The target is a phosphopantetheine-binding protein from Klebsiella pneumoniae, or possibly one domain of it. Its site is a mostly helical surface where hydrophobic side chains sit among polar and charged ones.

Target sequence: RALPQPDPEANRQQYVAPRNELEQTLAAIWAAVLNVQQVGLDDNFFELGGDSILSIQVVSRARQVGLHFSPRDLFQHQTVQTLAAVAT

The binder is a nanobody, and it starts as: EVQLVESGGGLVQPGGSLRLSCAASGRFTSSHIMGWFRQAPGQEREFVALIGTNGDRTDYSDSAKGRFTISRDNAKNTVYLQMNSLKPEDTGVYFCAALDERDMEEMYWGQGTQVTVSS

Here is the predicted structure of the unmutated complex.
Amino acid sequence: RALPQPDPEANRQQYVAPRNELEQTLAAIWAAVLNVQQVGLDDNFFELGGDSILSIQVVSRARQVGLHFSPRDLFQHQTVQTLAAVAT
Amino acid sequence: EVQLVESGGGLVQPGGSLRLSCAASGRFTSSHIMGWFRQAPGQEREFVALIGTNGDRTDYSDSAKGRFTISRDNAKNTVYLQMNSLKPEDTGVYFCAALDERDMEEMYWGQGTQVTVSS
């Protein structure tokens, strides 16, 4: 009996697209750091395989493009949508 | 309150090597993620390397991969960055960083050590 493989179409069926440039930028940074093809507004960073080390990389990459938030902010606001609301 | 003191910076020729050290004290434990960042004049501080709490996980920036190695000695509360094949674009102030993985509250920084790669 074969186990189901992860289905990228299932992730796309639940995908909520970024609504503005800030959210597009965060989603792209998360996708690159997590090594996934796309990240939607409601995807949870840690459920996608994020951890404390990857959260530091997200913060560092975001700062390089002018977005400021802390690892604690990401730990408290674990979706692109909620993190974008506190990023400056 | 975590104190971080970097050492080992200096002037080196292109292709040369340096080894940076960062001694941690204060409320530092093995639960801290450690890392190195660098800052060139007029630029934001950028990620170079990170190492996990037990040393089993390391991540590097694209510019550091293959040339730099991060390591840590938890018995000495020290993190190291071995930098080989140095290039002028590696010039900058290198900062040690620490973050307690248990709460992710505050990133601590050292004062920085200058690395200059010039012929």
């Amino acid at each position: 009996r074969a186990l189901p493989q992860p289905d990228p179409e299932a992730n796309r069926q639940q995908y909520v697209a970024p609504r503005n440039e800030l959210e597009q930028t965060l989603a792209a940074i998360w996708a690159a750091v997590l090594n996934v093809q796309q990240v939607g507004l409601d995807d949870n960073f840690f459920e996608l395989g994020g951890d404390s080390i990857l959260s530091i990389q997200v913060v560092s990459r975001a700062r390089q493009v002018g977005l400021h938030f802390s690892p604690r902010d990401l730990f408290q606001h674990q979706t692109v949508q909620t993190l974008a609301a506190v990023a400056t | 309150e975590v104190q971080l003191v970097e050492s080992g910076g200096g002037l080196v020729q292109p292709g040369g090597s340096l080894r940076l050290s960062c001694a941690a004290s204060g409320r530092f434990t093995s639960s801290h993620i450690m890392g190195w960042f660098r800052q060139a004049p007029g630029q934001e501080r950028e990620f170079v390397a990170l190492i996990g709490t037990n040393g089993d996980r390391t991540d590097y920036s694209d510019s550091a991969k293959g040339r730099f190695t991060i390591s840590r000695d938890n018995a000495k509360n020290t993190v190291y960055l071995q930098m080989n094949s140095l290039k002028p674009e590696d010039t900058g102030v290198y900062f040690c960083a620490a973050l307690d993985e248990r709460d992710m509250e505050e990133m601590y920084w050292g004062q920085g050590t200058q690395v200059t790669v010039s012929s």

All structures and binding effects here come from computer prediction, not laboratory measurement. Residues are numbered sequentially along each chain, without an antibody scheme. Each round edits the best design so far, called the template.

We begin in the binder's CDR3 loop with L99F/M104W. Leu99 rests against the target's Ile56 and Pro71, while Met104 touches Ser52 and Phe75 and shares a backbone hydrogen bond with Arg72. Is predicted binding better, worse or the same?

Better, so this becomes the template. Phe99 adds the target's Ser52, and Trp104 trades the backbone bond for contact with Phe46, Ser55 and Pro71. The rings probably cover this partly hydrophobic patch more fully, though this round cannot divide the credit.

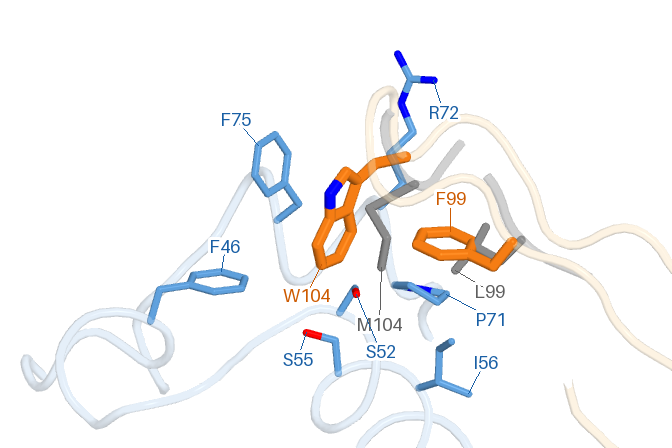
L99F/M104W near the target's Phe46, Ile56, Pro71 and Phe75, with old side chains gray, new ones orange and target residues blue. Throughout, dashed lines are the polar contacts of just the one model drawn; the discussion ignores those that don't recur across predictions.

G52Y changes the binder's Gly52, a CDR2 residue that grazes the target's Ile53. Does predicted binding go up, go down or stay flat?

Down, sharply. No reliable binding pose emerges, perhaps because there is too little room for a ring.

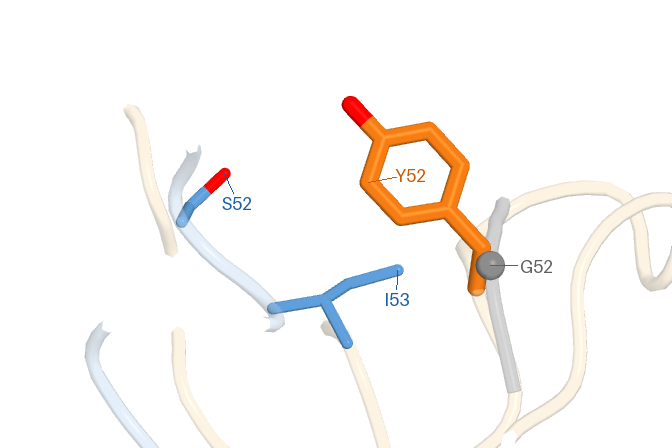
G52Y beside the target's Ser52 and Ile53.

The binder's Glu101, in CDR3, hydrogen bonds to the target's Ser52. True or false: E101Q changes predicted binding very little?

False; it weakens. Gln101 keeps the bond, but a neutral amide may be a poorer partner for the serine hydroxyl than a charged carboxylate.

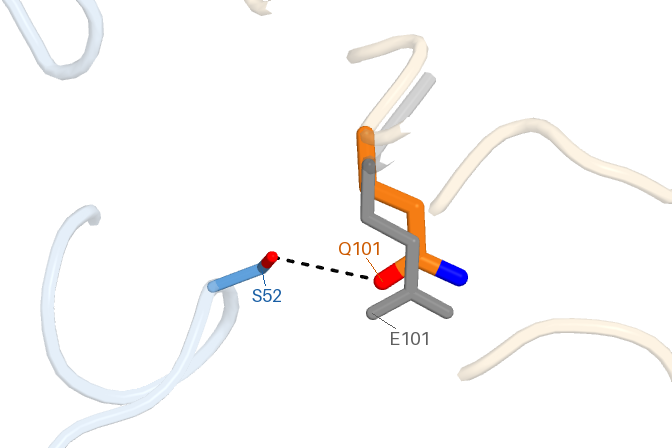
E101Q beside the target's Ser52.

Over in CDR1, the binder's Ile33 leans on the target's Ser52 and Ile53. Is I33N predicted to bind better, worse or the same?

Much worse, with no dependable pose. Polar asparagine is probably a poor neighbor for the hydrophobic Ile53.

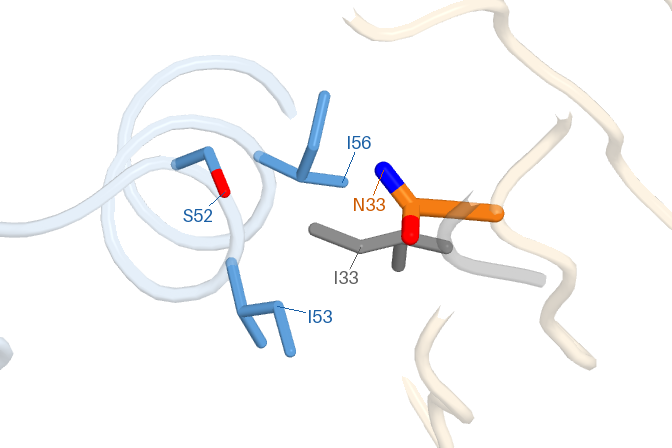
I33N near the target's Ser52, Ile53 and Ile56.

W104M restores the binder's original methionine while keeping Phe99. Trp104 currently spans the target's Phe46, Ser52, Ser55, Pro71 and Phe75. Is modelled binding up, down or flat?

Far down, and the complex can no longer be placed with confidence. Phe99 evidently cannot deliver the earlier gain without the tryptophan.

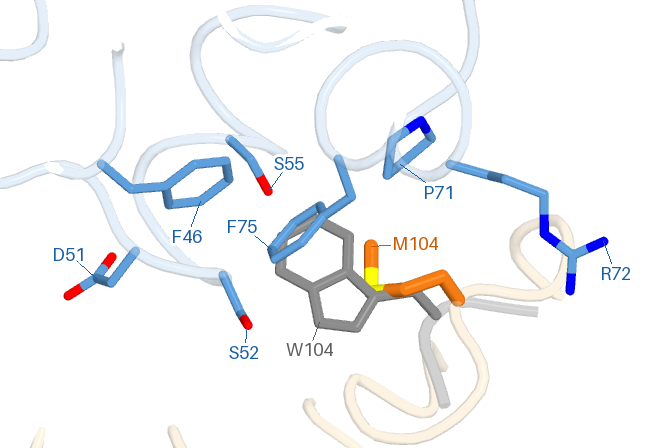
W104M among the target's Phe46, Ser55, Pro71 and Phe75.

The binder's Ile51, in CDR2, has no consistent contact with the target. True or false: I51V makes little difference to predicted binding?

True. Val51 also stays out of the interface, which likely explains why losing a methyl group hardly registers. The template keeps isoleucine.

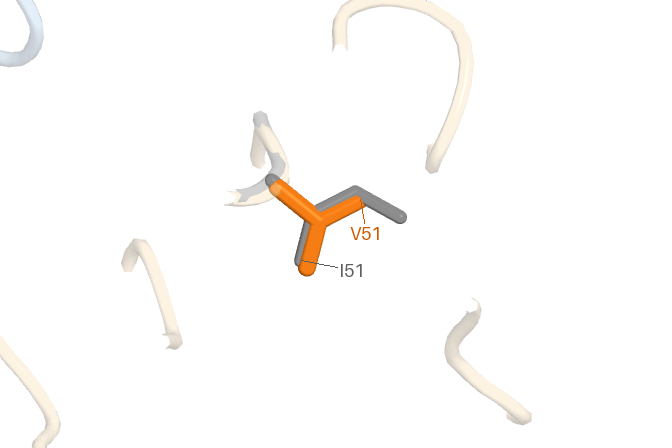
I51V, with no target residue near enough to draw.

I33V/L50G edits the binder's Ile33, which meets the target's Ser52 and Ile53, along with Leu50 in CDR2, which lies against Ile53 and Ile56. Is the prediction better, worse or the same?

Much worse. Val33 touches Ile53 and Ile56, but Gly50 only brushes Ile53, and the binder's Arg45 loses its backbone hydrogen bond to the target's Gln64. Thinner cover over the isoleucines is a plausible cause, with either edit potentially responsible.

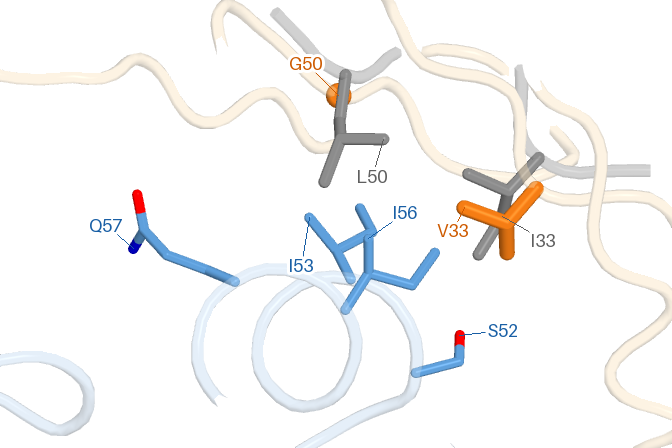
I33V/L50G near the target's Ser52, Ile53, Ile56 and Gln57.

W104S puts serine where the binder's tryptophan meets the patch around the target's Phe46, Pro71 and Phe75. Does computed binding go up, go down or stay flat?

Down, steeply, leaving no trustworthy pose. Serine is presumably too small and polar to cover those rings.

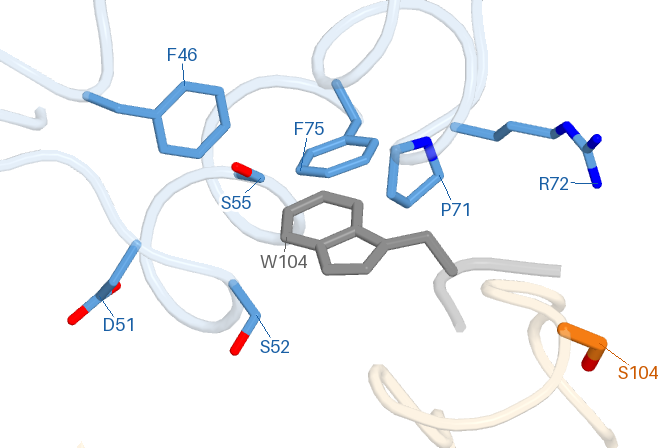
W104S, overlaid on the earlier design's pose, near the target's Phe46, Pro71 and Phe75.

E101V swaps out the binder's glutamate that hydrogen bonds to the target's Ser52. True or false: predicted binding barely moves?

False; it falls a long way, and no convincing pose remains. Valine's side chain cannot hydrogen bond, which may be why it fares worse than glutamine.

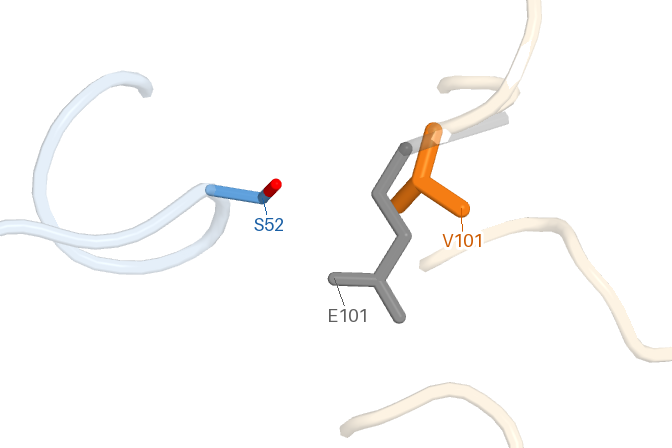
E101V next to the target's Ser52.

D59R reverses a charge in the binder's CDR2, where Asp59 touches the target's Ile53 and hydrogen bonds to Gln57. Is predicted binding better, worse or the same?

Better, and Arg59 joins the template. This model shows no hydrogen bond to Gln57, but the arginine lies along Ile53, Leu54 and Gln57. Its longer side chain likely helps by reaching more hydrophobic surface.

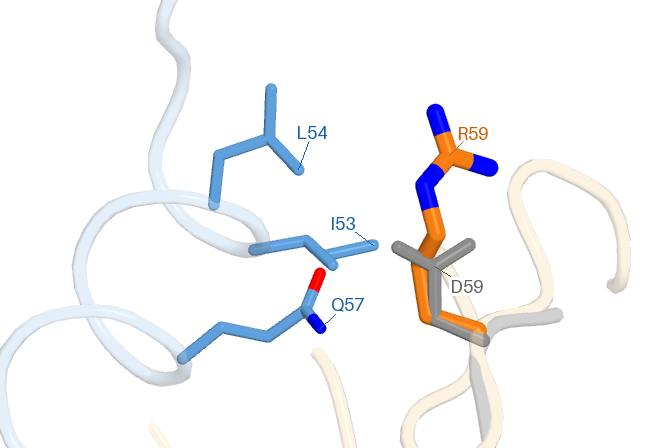
D59R alongside the target's Ile53, Leu54 and Gln57.

Now W104M is tried with Arg59 present. In this template, the binder's Trp104 touches the target's Asp51 as well as its earlier partners. Is the prediction up, down or flat?

Down, by a wide margin. Met104 retains only Ser52 and Phe75, and the binder's Glu44 loses a salt bridge to the target's Arg63. A slim, flexible chain seems unable to replace the broad ring.

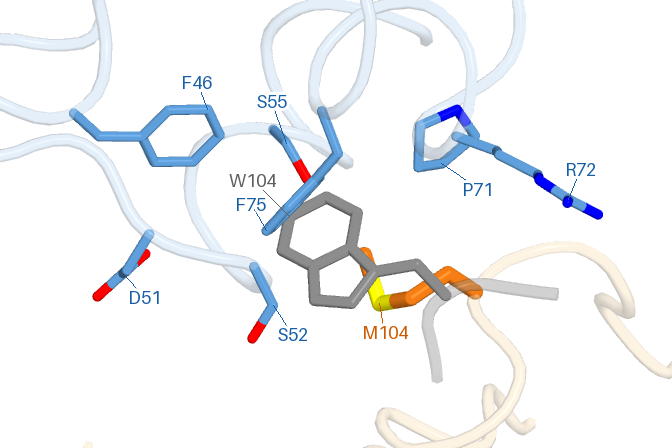
W104M near the target's Phe46, Asp51, Ser52 and Phe75.

The binder's Phe99 sits against the target's Ser52, Ile56 and Pro71. True or false: F99I leaves modelled binding much as it is?

False; it deteriorates badly, with no reliable pose. Isoleucine is hydrophobic too, so the ring's shape and reach probably matter.

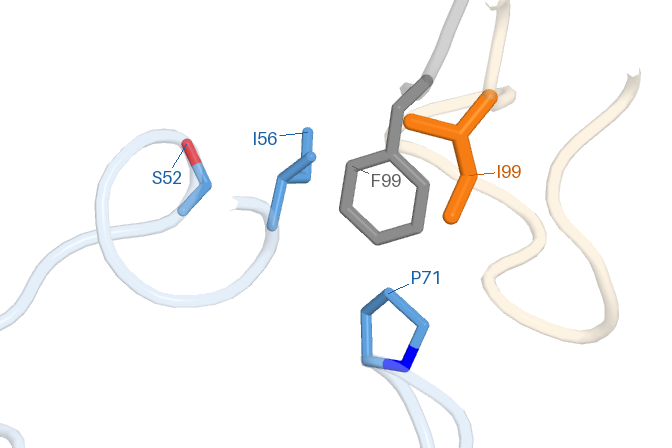
F99I near the target's Ser52, Ile56 and Pro71.

G52K puts lysine at the binder's Gly52, which only skims the target's Ile53. Is it predicted to be better, worse or the same?

Worse. Lys52 does settle against Ile53, but the binder's Arg59 no longer packs against the target's Gln57, and Phe99 loses the target's Ser52. Added bulk may nudge the binder aside, with flexible lysine easier to accommodate than tyrosine.

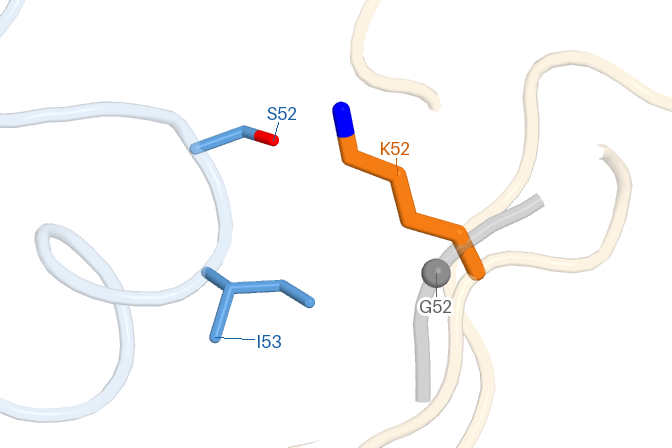
G52K beside the target's Ser52 and Ile53.

F99L/E101Q edits two CDR3 residues: Phe99, against the target's Ser52, Ile56 and Pro71, and Glu101, bonded to Ser52. Is expected binding up, down or flat?

Far down. Gln101 keeps its bond, but Leu99 holds only Ile56, and salt bridges to the target's Arg63 and Arg72 disappear. E101Q was already costly alone, and losing the ring probably adds to the damage.

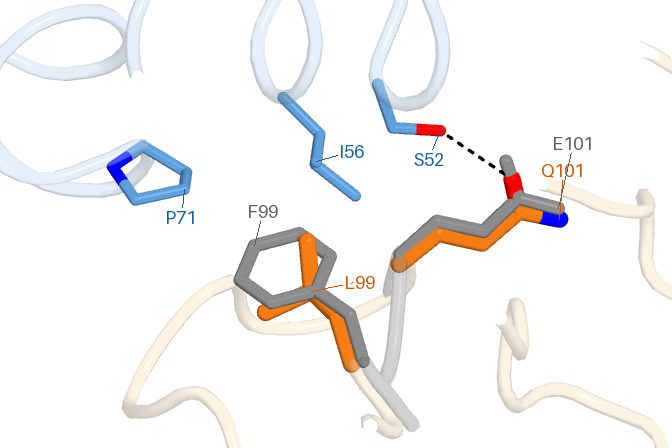
F99L/E101Q near the target's Ser52, Ile56 and Pro71.

The binder's Leu50 contacts the target's Ile53 and Ile56. True or false: L50V has little effect on predicted binding?

False; it declines. Val50 keeps Ile53 but apparently is too short to reach Ile56, which the binder's Ile33 also stops touching.

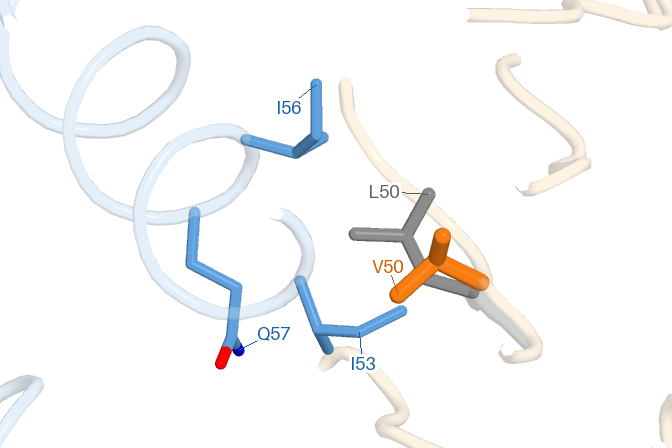
L50V near the target's Ile53, Ile56 and Gln57.

W104K places a charge where the binder's Trp104 covers the target's Phe46, Pro71, Phe75 and their neighbors. Is computed binding better, worse or the same?

Worse. Lys104 touches only Phe75, so lost coverage is again the likely reason. The binder's Phe99 picks up Phe75 too, but the contacts do not clearly explain why lysine costs less than methionine.

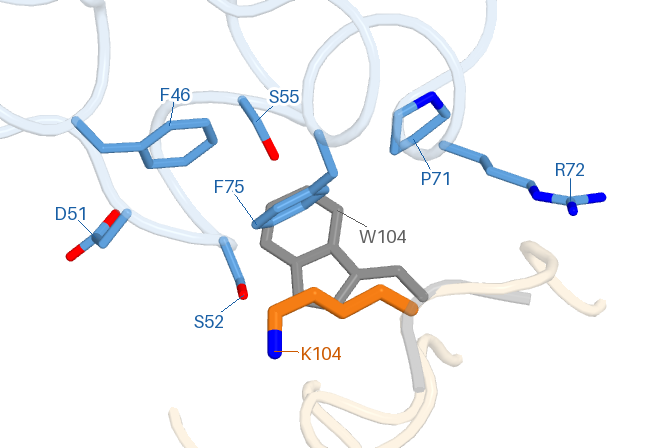
W104K among the target's Phe46, Asp51, Pro71 and Phe75.

L50F replaces the binder's Leu50, again starting from its contacts with the target's Ile53 and Ile56. Does predicted binding go up, go down or stay flat?

Up, substantially, making this the template. Phe50 keeps both partners, while the binder's framework Phe47 now meets them too and its Phe37 reaches the target's Ser60. The ring probably completes an aromatic cluster around the isoleucines.

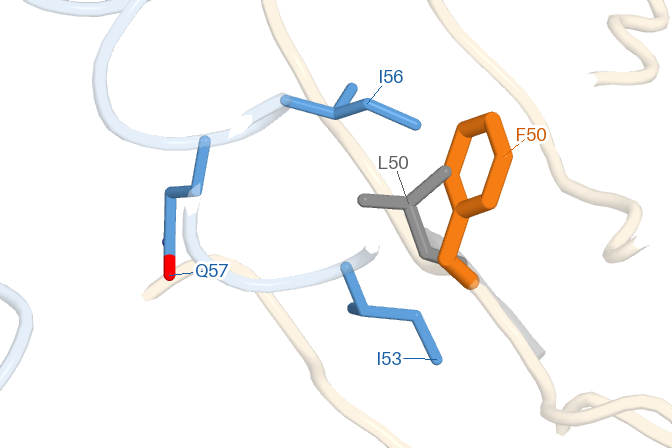
L50F near the target's Ile53, Ile56 and Gln57.

F50I/R59K changes the binder's Phe50, against the target's Ile53 and Ile56, and its Arg59. In this template, the arginine lies along Ile53, Leu54 and Gln57 and hydrogen bonds to Gln57 and the backbone of the target's Val33. True or false: predicted binding hardly changes?

False; it drops heavily. Ile50 still touches both isoleucines, but the newly gained framework contacts vanish. Lys59 loses Leu54 and the hydrogen bonds. Either edit could account for the fall.

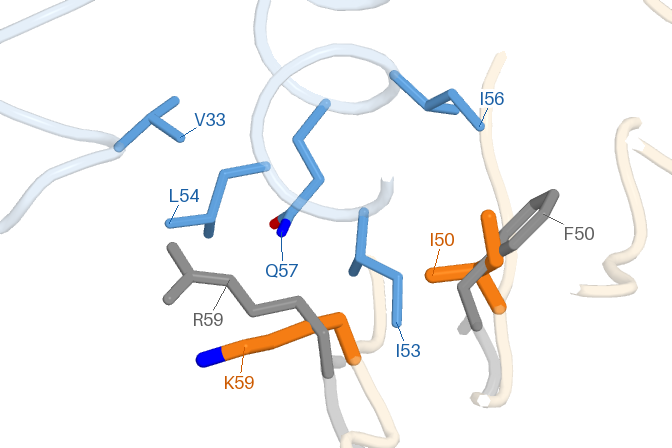
F50I/R59K near the target's Val33, Ile53, Leu54, Ile56 and Gln57.

The best design overall carries L50F/D59R/L99F/M104W. It has a confidently modelled interface and is predicted to bind far better than the start.

Final sequence: EVQLVESGGGLVQPGGSLRLSCAASGRFTSSHIMGWFRQAPGQEREFVAFIGTNGDRTRYSDSAKGRFTISRDNAKNTVYLQMNSLKPEDTGVYFCAAFDERDWEEMYWGQGTQVTVSS

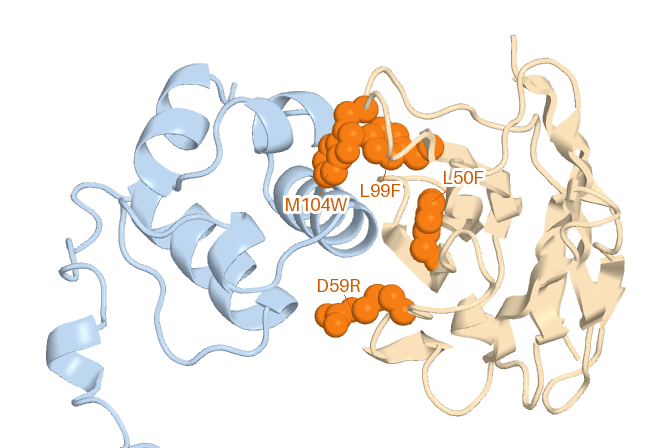
The final complex, with the target pale blue, the binder pale orange and the changed side chains as orange spheres.

So what does this target want? The predictions favor aromatic side chains over its hydrophobic patches: the binder's Phe50 on Ile53 and Ile56, Phe99 on Ile56 and Pro71, and Trp104 across Phe46, Pro71 and Phe75. Hydrophobic Ile33 and the framework's Phe37 and Phe47 fill out that core.

Around it, they favor the binder's long Arg59 by the target's Leu54 and Gln57, and a carboxylate at 101 for the target's Ser52. The final model also has salt bridges, never edited directly, from the binder's Glu44, Arg57 and Glu105 to the target's Arg63, Asp51 and Arg72, respectively.

On the binder, the predictions argue against smaller side chains at 50, 99 and 104, polar asparagine at 33, removing the charge at 101, and bulky replacements for Gly52.